The target is a putative phage tail assembly chaperone from an uncultured Desulfobacter species.

Target sequence: MSEKTDVTLTINGTTLKFSVGSEDQERLIDELKTDSKVAPMHNFLTRTVDQESKEGLKPFLKMPAAVMQIGEKVVESSTPAIKITVGE

Starting minibinder: DKRRKVTVELELKDDEDYEEAYQALLVSLFDFLLYRLQQVEDDEELERRIIRKIRMLLEWMDPEERKKHEEIFRKALEERKKEKEAKKKQ

Folding the sequences together gives this model.
Amino acid sequence: MSEKTDVTLTINGTTLKFSVGSEDQERLIDELKTDSKVAPMHNFLTRTVDQESKEGLKPFLKMPAAVMQIGEKVVESSTPAIKITVGE
Amino acid sequence: DKRRKVTVELELKDDEDYEEAYQALLVSLFDFLLYRLQQVEDDEELERRIIRKIRMLLEWMDPEERKKHEEIFRKALEERKKEKEAKKKQ
Repeated sequence: MSEKTDVTLTINGTTLKFSVGSEDQERLIDELKTDSKVAPMHNFLTRTVDQESKEGLKPFLKMPAAVMQIGEKVVESSTPAIKITVGE
Repeated sequence: DKRRKVTVELELKDDEDYEEAYQALLVSLFDFLLYRLQQVEDDEELERRIIRKIRMLLEWMDPEERKKHEEIFRKALEERKKEKEAKKKQ
């Protein structure tokens, strides 16, 4: 069963909440193409945002740079840490 | 039902450097796929699909990031192979 992560993101005092599962990240990866990056990220954010945060997200969805920055942070936050130790 | 919870701050940059965010995204997705790969047990089809996606992400990385992450990936595959061989000897 997929593991879910609840991400609470604060942007300049605005709080947005997301619920992210493995299937959400896999779909994002499958949609990414060399010439299509913002649209897959836009879709990822709209799929994972909690209902109460949808209105707060809308202004950022109009800004590609914001979509990419927010989306990257949500993806990073939803990934468990992997420790790979070189030489030890 | 224990769900992982993370709280993080983000300061949006006025910088329109889309490529920097994209490269960071590729690294984060690479980390996600490595995590998934370490959890695959006896599903060779899933393992191959995850590996293929990791290689796809590596191809899109900038040269320095790609070189670094190819080494991480190579070591992860070696460790996984050793674990499989150890299980066969049992």

All structures and binding effects described here are computed estimates that await experimental confirmation.

## Round 1

The binder receives Glu11→Arg/Leu33→Phe/Gln38→Ala. Leu33, in its first helix, rests on target Ile29, while Glu11 and Gln38 only graze the target. The variant is predicted to bind about as tightly as the starting design, which remains the baseline. Phe33 also reaches target Gln25 and Glu26, but the binder's Phe32 leaves Glu26 and Ile29, suggesting that contact is merely redistributed.

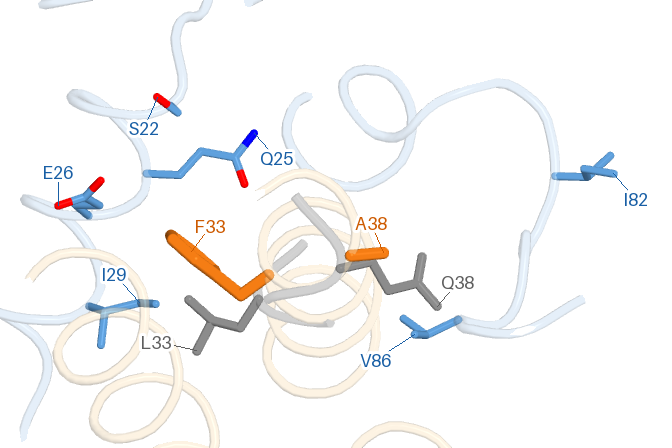
Leu33→Phe/Gln38→Ala near target Gln25, Glu26, Ile29 and Ile82, with old side chains gray, new ones orange and target residues blue. The close-ups each come from a single predicted structure, whose polar contacts are dashed; some don't hold up in repeat predictions, and the text doesn't count them.

## Round 2

In Lys13→Leu/Leu25→Arg/Trp60→Met, the outgoing Lys13 backbone hydrogen-bonds to target Gln69, Leu25 nestles against target Met41, Glu72 and Val75, and Trp60 covers target Leu32 and Lys33. For this binder, predicted association is strongly disfavored relative to the baseline. No reliable pose emerges. Forcing a charge against methionine and valine is a plausible cause, although the other replacements may contribute.

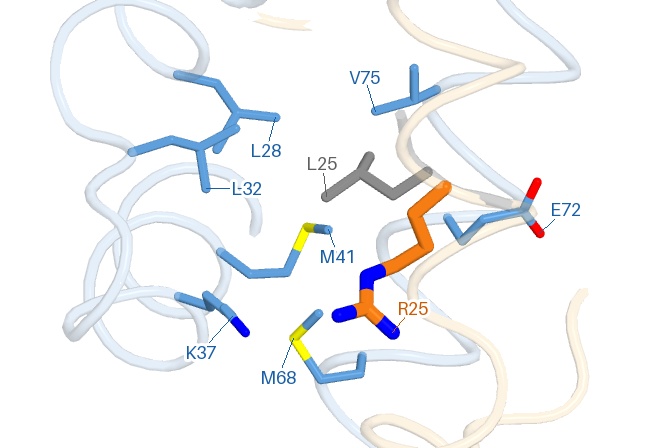
Leu25→Arg, laid onto the baseline pose, near target Met41, Glu72 and Val75.

## Round 3

Lys13→Asn/Tyr22→Arg/Leu25→Val/Tyr35→Arg revisits positions 13 and 25. Tyr22 lies on target Lys37 and Met68, and Tyr35 touches target Glu3, Pro80 and Ile82. According to the model, the set likely diminishes binding. The shorter Val25 misses target Val75, and Arg35 keeps only Pro80. Arg22 brings a probably repulsive charge beside target Lys37, whose salt bridge to binder Glu19 disappears.

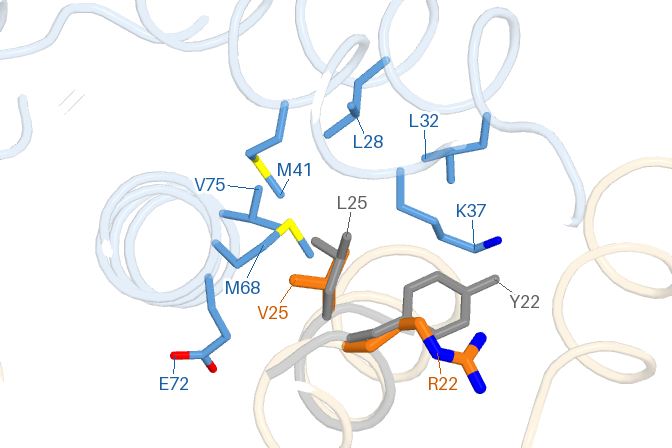
Leu25→Val/Tyr22→Arg near target Lys37, Met41, Met68 and Val75.

## Round 4

Next comes Glu9→Asn/Tyr18→Phe/Phe32→His. Glu9 skims the target, Tyr18 meets its Lys37, Val38 and Met68, and Phe32 spans its Ser22, Gln25, Glu26 and Ile29. Benchmarked against the baseline, the variant ranks about equally for predicted binding and is not kept. Phe18 retains only target Val38. His32 hydrogen-bonds to target Ser22, perhaps offsetting lost packing on this largely polar patch.

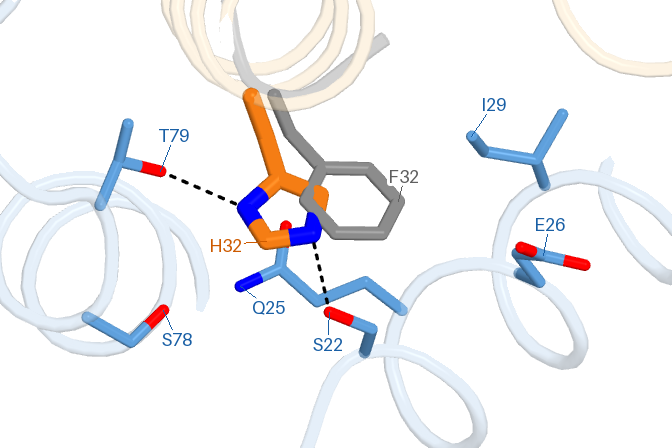
Phe32→His near target Ser22, Gln25, Glu26 and Thr79.

## Round 5

Asp1→Ser/Glu11→Val/Tyr22→Phe alters two acidic loop residues with little or no target contact, plus the ring on target Lys37 and Met68. With these replacements, binding is expected to strengthen, and the variant becomes the baseline. Phe22 touches the same partners, so contacts do not explain the gain. A ring without a hydroxyl may better suit methionine and the hydrocarbon stem of lysine.

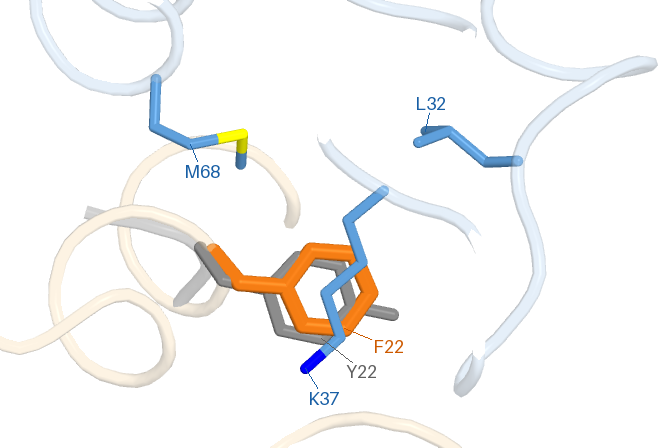
Tyr22→Phe near target Leu32, Lys37 and Met68.

## Round 6

The replacements are Val6→Thr/Val8→Ala/Met56→Arg. Both valines belong to the binder strand that pairs with target Asp6, Thr8 and Thr10, and Met56 brushes target Ile29. The variant is predicted to bind more tightly and is carried forward. Thr6 and Arg56 hydrogen-bond to the target backbone at Ser77 and Ile29, respectively, and binder Leu10 extends the strand pairing to target Asn12. These bonds may outweigh the packing that Ala8 gives up on target Leu9.

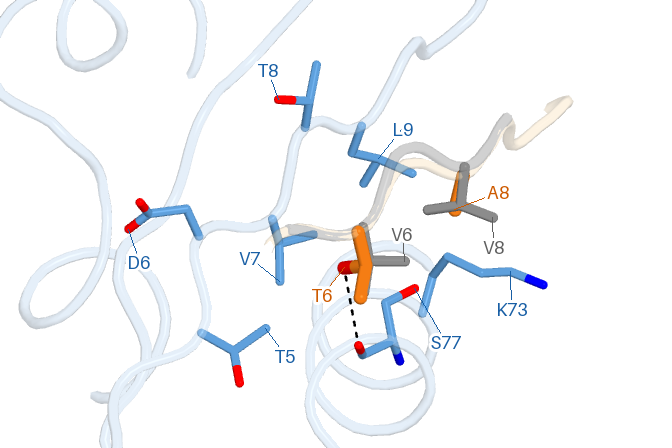
Val8→Ala/Val6→Thr near target Thr8, Leu9, Lys73 and Ser77.

## Round 7

This round applies Lys2→Ile/Arg3→Tyr/Val27→Ile/Asp31→Phe. Lys2 leans on target Glu3, Arg3 forms a salt bridge with target Asp6, Val27 has no lasting contact, and Asp31 grazes target Thr79 and Ile82. Modelled association is favored over the baseline, so the replacements stay. Ile2 pairs its backbone with target Ser2 and Lys4, and Phe31 settles on target Ile82. Longer strand pairing and added hydrophobic contact probably compensate for the lost salt bridge.

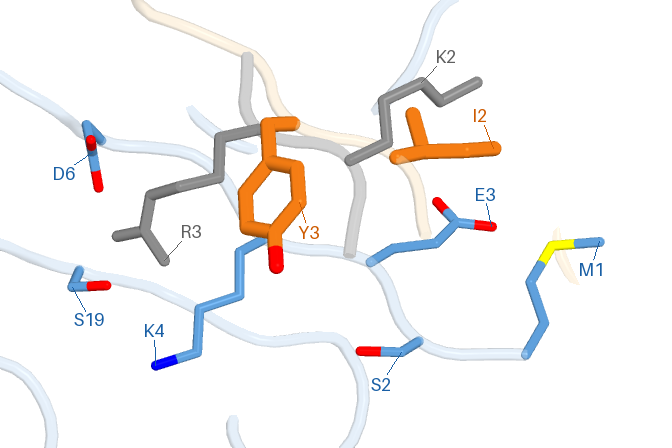
Lys2→Ile/Arg3→Tyr near target Ser2, Glu3, Lys4 and Asp6.

## Round 8

Lys5→Arg/Glu9→Ser/Phe22→Pro changes two lightly engaged strand residues and the ring on target Lys37 and Met68. The model indicates that binding likely diminishes. Pro22 loses target Met68, as does its binder neighbor Ala21, and the salt bridge to target Lys37 breaks. Proline lacks a backbone amide hydrogen and may also distort this helix.

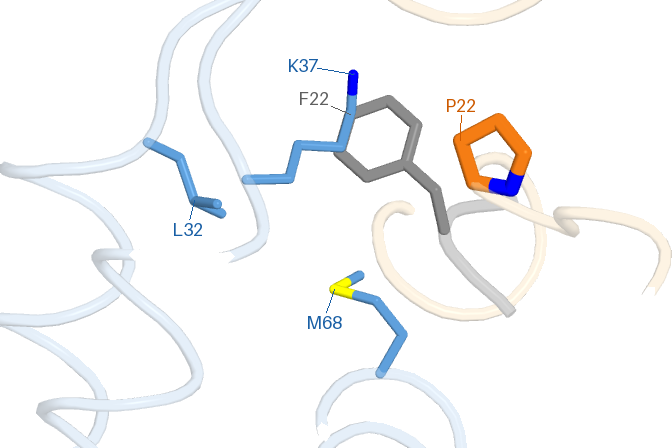
Phe22→Pro near target Leu32, Lys37 and Met68.

## Round 9

In Leu12→His/Phe22→Leu/Leu34→Phe/Lys53→Gln, the outgoing Leu12 sits among target Ile11, Phe60, Ala66 and Gln69. Phe22 covers target Lys37 and Met68, Leu34 brushes target Ile84, and Lys53 forms a salt bridge with target Asp30. The variant ranks below the baseline for predicted binding. The pose shifts and His12 withdraws from the pocket, which probably prefers a nonpolar occupant. Leu22 keeps its partners, while Gln53 holds Asp30 through a hydrogen bond alone.

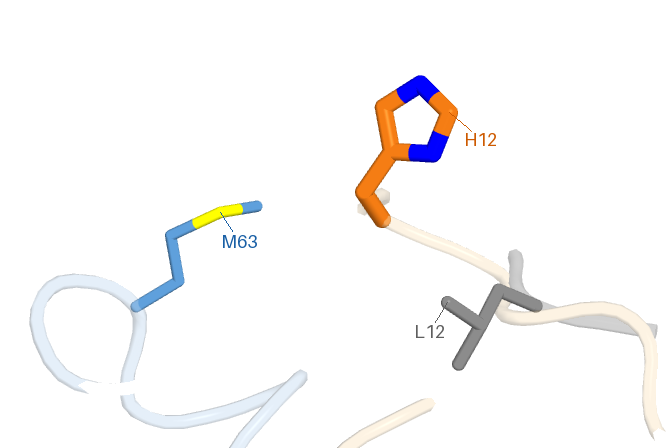
Leu12→His near target Met63, with the old binder laid onto the new pose.

## Round 10

Ile2→Val/Arg4→Ala/Glu16→Asn/Phe22→Asn replaces the strand-pairing Ile2, the unengaged Glu16 and the ring on target Met68. It also removes Arg4, which bonds to target Glu3 and Thr5 and lies against Pro80. The hold on the target is expected to weaken. Val2 stops pairing, Ala4 keeps only backbone bonds, and Asn22 loses Met68. These losses likely exceed what Asn16 gains on target Gln69.

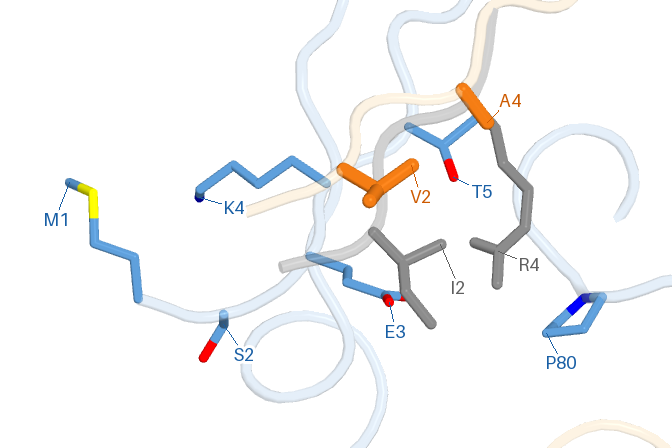
Arg4→Ala/Ile2→Val near target Glu3, Lys4, Thr5 and Pro80.

## Round 11

His69→Met/Ile72→Leu/Lys82→Arg falls in the binder's third helix; of these residues, only Ile72 even grazes the target, at Ile84. Predicted binding is on par with the baseline, which stands. Contacts are unchanged, suggesting that these positions contribute little to recognition.

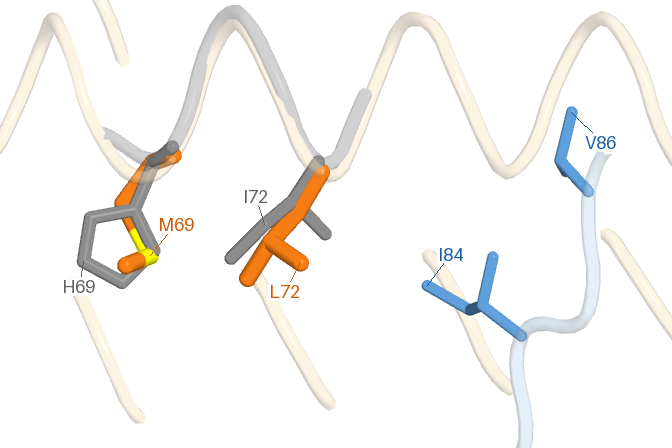
Ile72→Leu/His69→Met near target Ile84 and Val86.

## Round 12

The binder now takes Ile2→Leu/Glu16→Asp/Glu79→Gln. Ile2 pairs with target Ser2 and Lys4, Glu16 is unengaged, and Glu79 meets target Ile84 and the Thr85 backbone. Computed association matches the baseline, and the variant is set aside. Gln79 adds hydrogen bonds to target Lys83 and Thr85, while Leu2 releases Ser2. The changes may cancel, or bonds to the target's tail may be worth little.

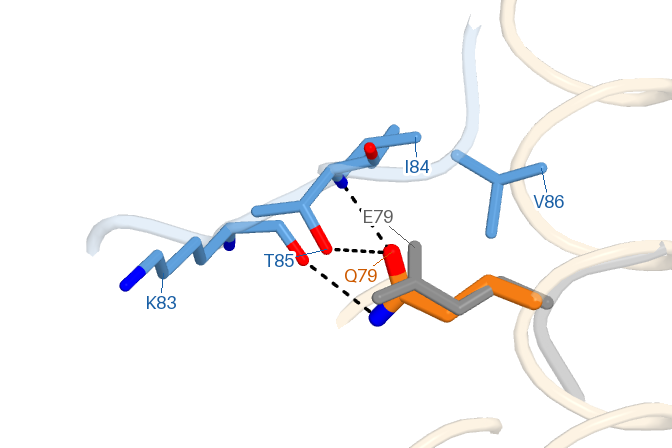
Glu79→Gln near target Lys83, Ile84, Thr85 and Val86.

## Round 13

Arg4→His/Leu12→Met/Glu19→Asp/Phe31→Val replaces the salt-bridge partners of target Glu3 and Lys37, the leucine in the target's Phe60 pocket and the ring on its Ile82. By the model's estimate, binding likely diminishes. Asp19 preserves its bridge and Val31 still reaches Ile82. The likelier costs are His4 losing target Glu3 and Pro80, and Met12 trading target Ile11 for Ile70.

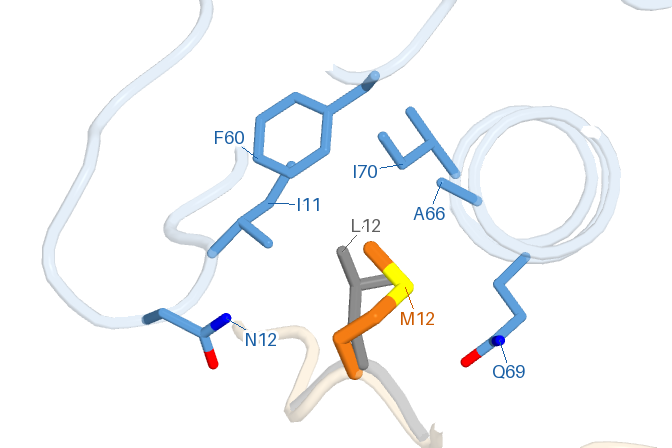
Leu12→Met near target Ile11, Phe60, Ala66 and Ile70.

## Round 14

In Tyr3→Asn/Leu10→Met/Phe22→Met, the original side chains lie on target Lys4, on Gln69 and Ile70, and on Lys37 and Met68, respectively. Against the baseline, the variant ranks lower for predicted binding. Met10 actually touches more of the target, and Met22 keeps its partners. However, binder Ile2 loses its pairing with target Lys4 and binder Glu19 its salt bridge, which may matter more.

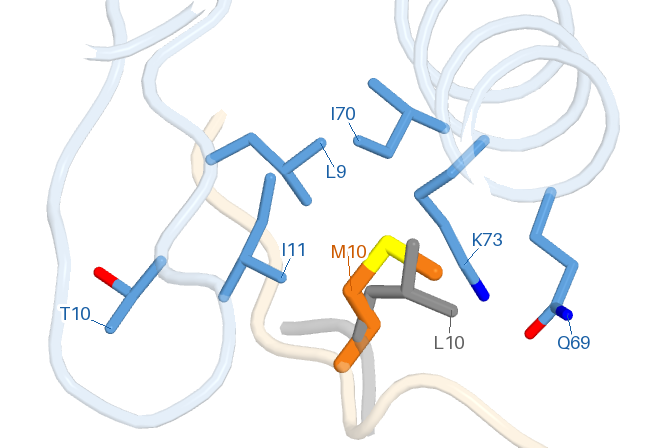
Leu10→Met near target Leu9, Ile11, Gln69, Ile70 and Lys73.

## Round 15

Leu12→Ser/Glu16→Ile/Leu33→Ala changes the leucine in the target's Phe60 pocket, an unengaged loop residue and the leucine on target Ile29. Binding is expected to weaken greatly. Ser12 keeps only a backbone bond to target Asn12, Ala33 loses contact, and binder Phe22 leaves target Met68. Ile16 finds target Ala65 and Gln69, but apparently cannot make up for the vacated hydrophobic sites.

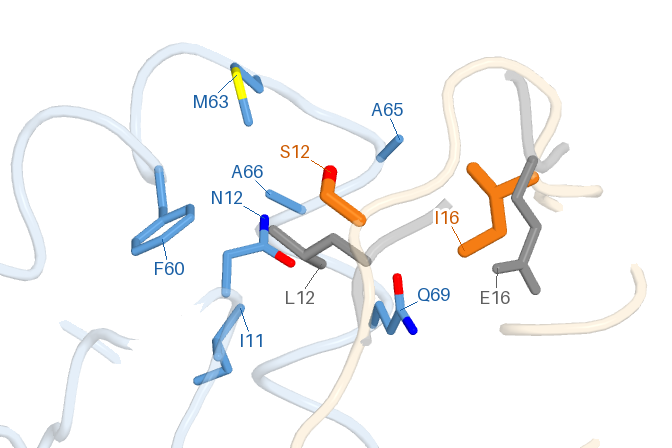
Leu12→Ser/Glu16→Ile near target Ile11, Phe60, Ala65 and Gln69.

## Round 16

Lys5→Arg/Leu10→Val/Leu34→Phe involves two marginal contacts and Leu10, which rests on target Gln69 and Ile70. The variant is predicted to bind more loosely than the baseline. Phe34 gains target Ile84, but Val10 moves onto target Leu9, Ile11 and Lys73. Binder positions 10 and 12 both lose their backbone bonds to target Asn12, suggesting that the strand pairing frays at this end.

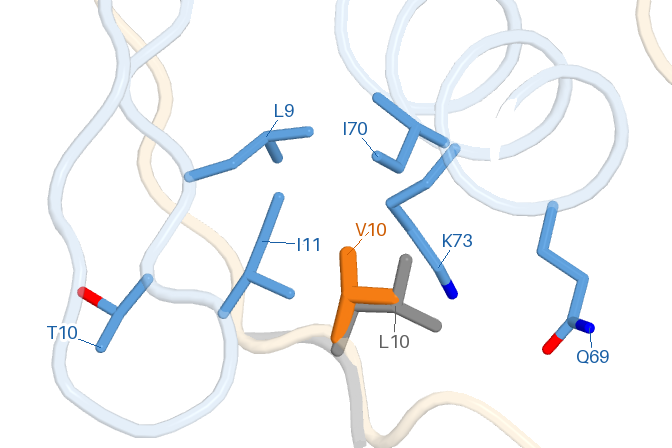
Leu10→Val near target Leu9, Ile11, Gln69 and Ile70.

## Round 17

The replacements are Tyr3→Trp/Leu25→Met/Lys53→Glu. Tyr3 lies on target Lys4, Leu25 among target Leu32, Met41, Glu72 and Val75, and Lys53 against target Ile29 and Asp30. Predicted association is disfavored relative to the baseline. Trp3 adds contact with target Asp6, but Met25 misses Val75, as Val25 did. Glu53 faces Asp30 with a like charge, probably turning attraction into repulsion.

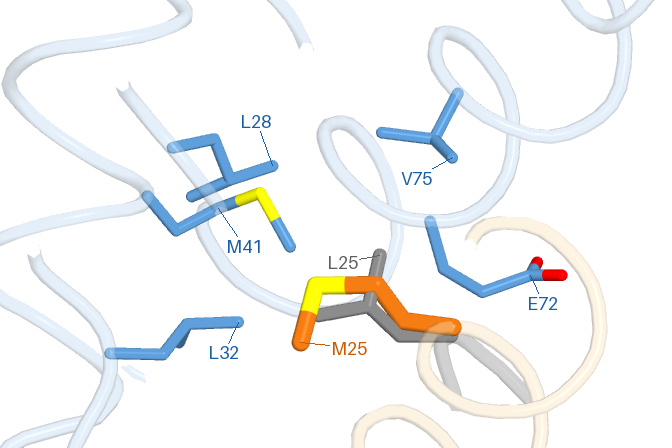
Leu25→Met near target Leu32, Met41, Glu72 and Val75.

## What the predictions favor

The best design comes from round 7 and carries the replacements of rounds 5, 6 and 7. It has a confidently modelled interface and ranks far above the start for predicted binding.

Final minibinder: SIYRKTTAELVLKDDEDYEEAFQALLISLFFFLLYRLQQVEDDEELERRIIRKIRRLLEWMDPEERKKHEEIFRKALEERKKEKEAKKKQ

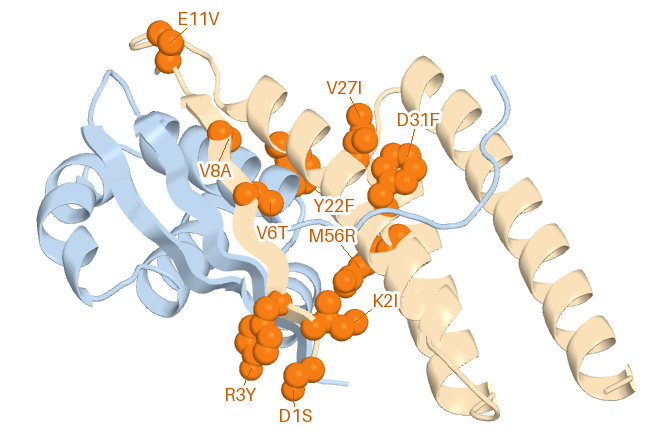
The final complex, with the target pale blue, the binder pale orange and side chains that differ from the start as orange spheres.

Because replacements came in groups, individual preferences are inferences. The predictions favor a binder strand paired with the target from Ser2 to Asn12. Along it and the adjoining loop, binder Arg4 holds target Glu3, Thr6 bonds to the Ser77 backbone, Leu10 meets Ile70, and Leu12 fills the pocket at Ile11, Phe60 and Ala66.

The binder's first helix supplies hydrophobic side chains: Phe22 for target Met68, Leu25 for Met41 and Val75, Phe31 for Ile82, and leucine or phenylalanine at 33 for Ile29. Around these, the favored design places an acid at binder position 19 for target Lys37, lysine at 53 for Asp30, and Arg56 by the Ile29 backbone.

The predictions argue against shrinking the leucines at binder positions 10, 12 and 25 or exchanging them for methionine, against polar residues at 12, 22 and 25, and against proline at 22. Like charges beside target Lys37 or Asp30 are also best avoided. Extra peripheral contacts appear to be a poor substitute for intact strand pairing and filled hydrophobic sites.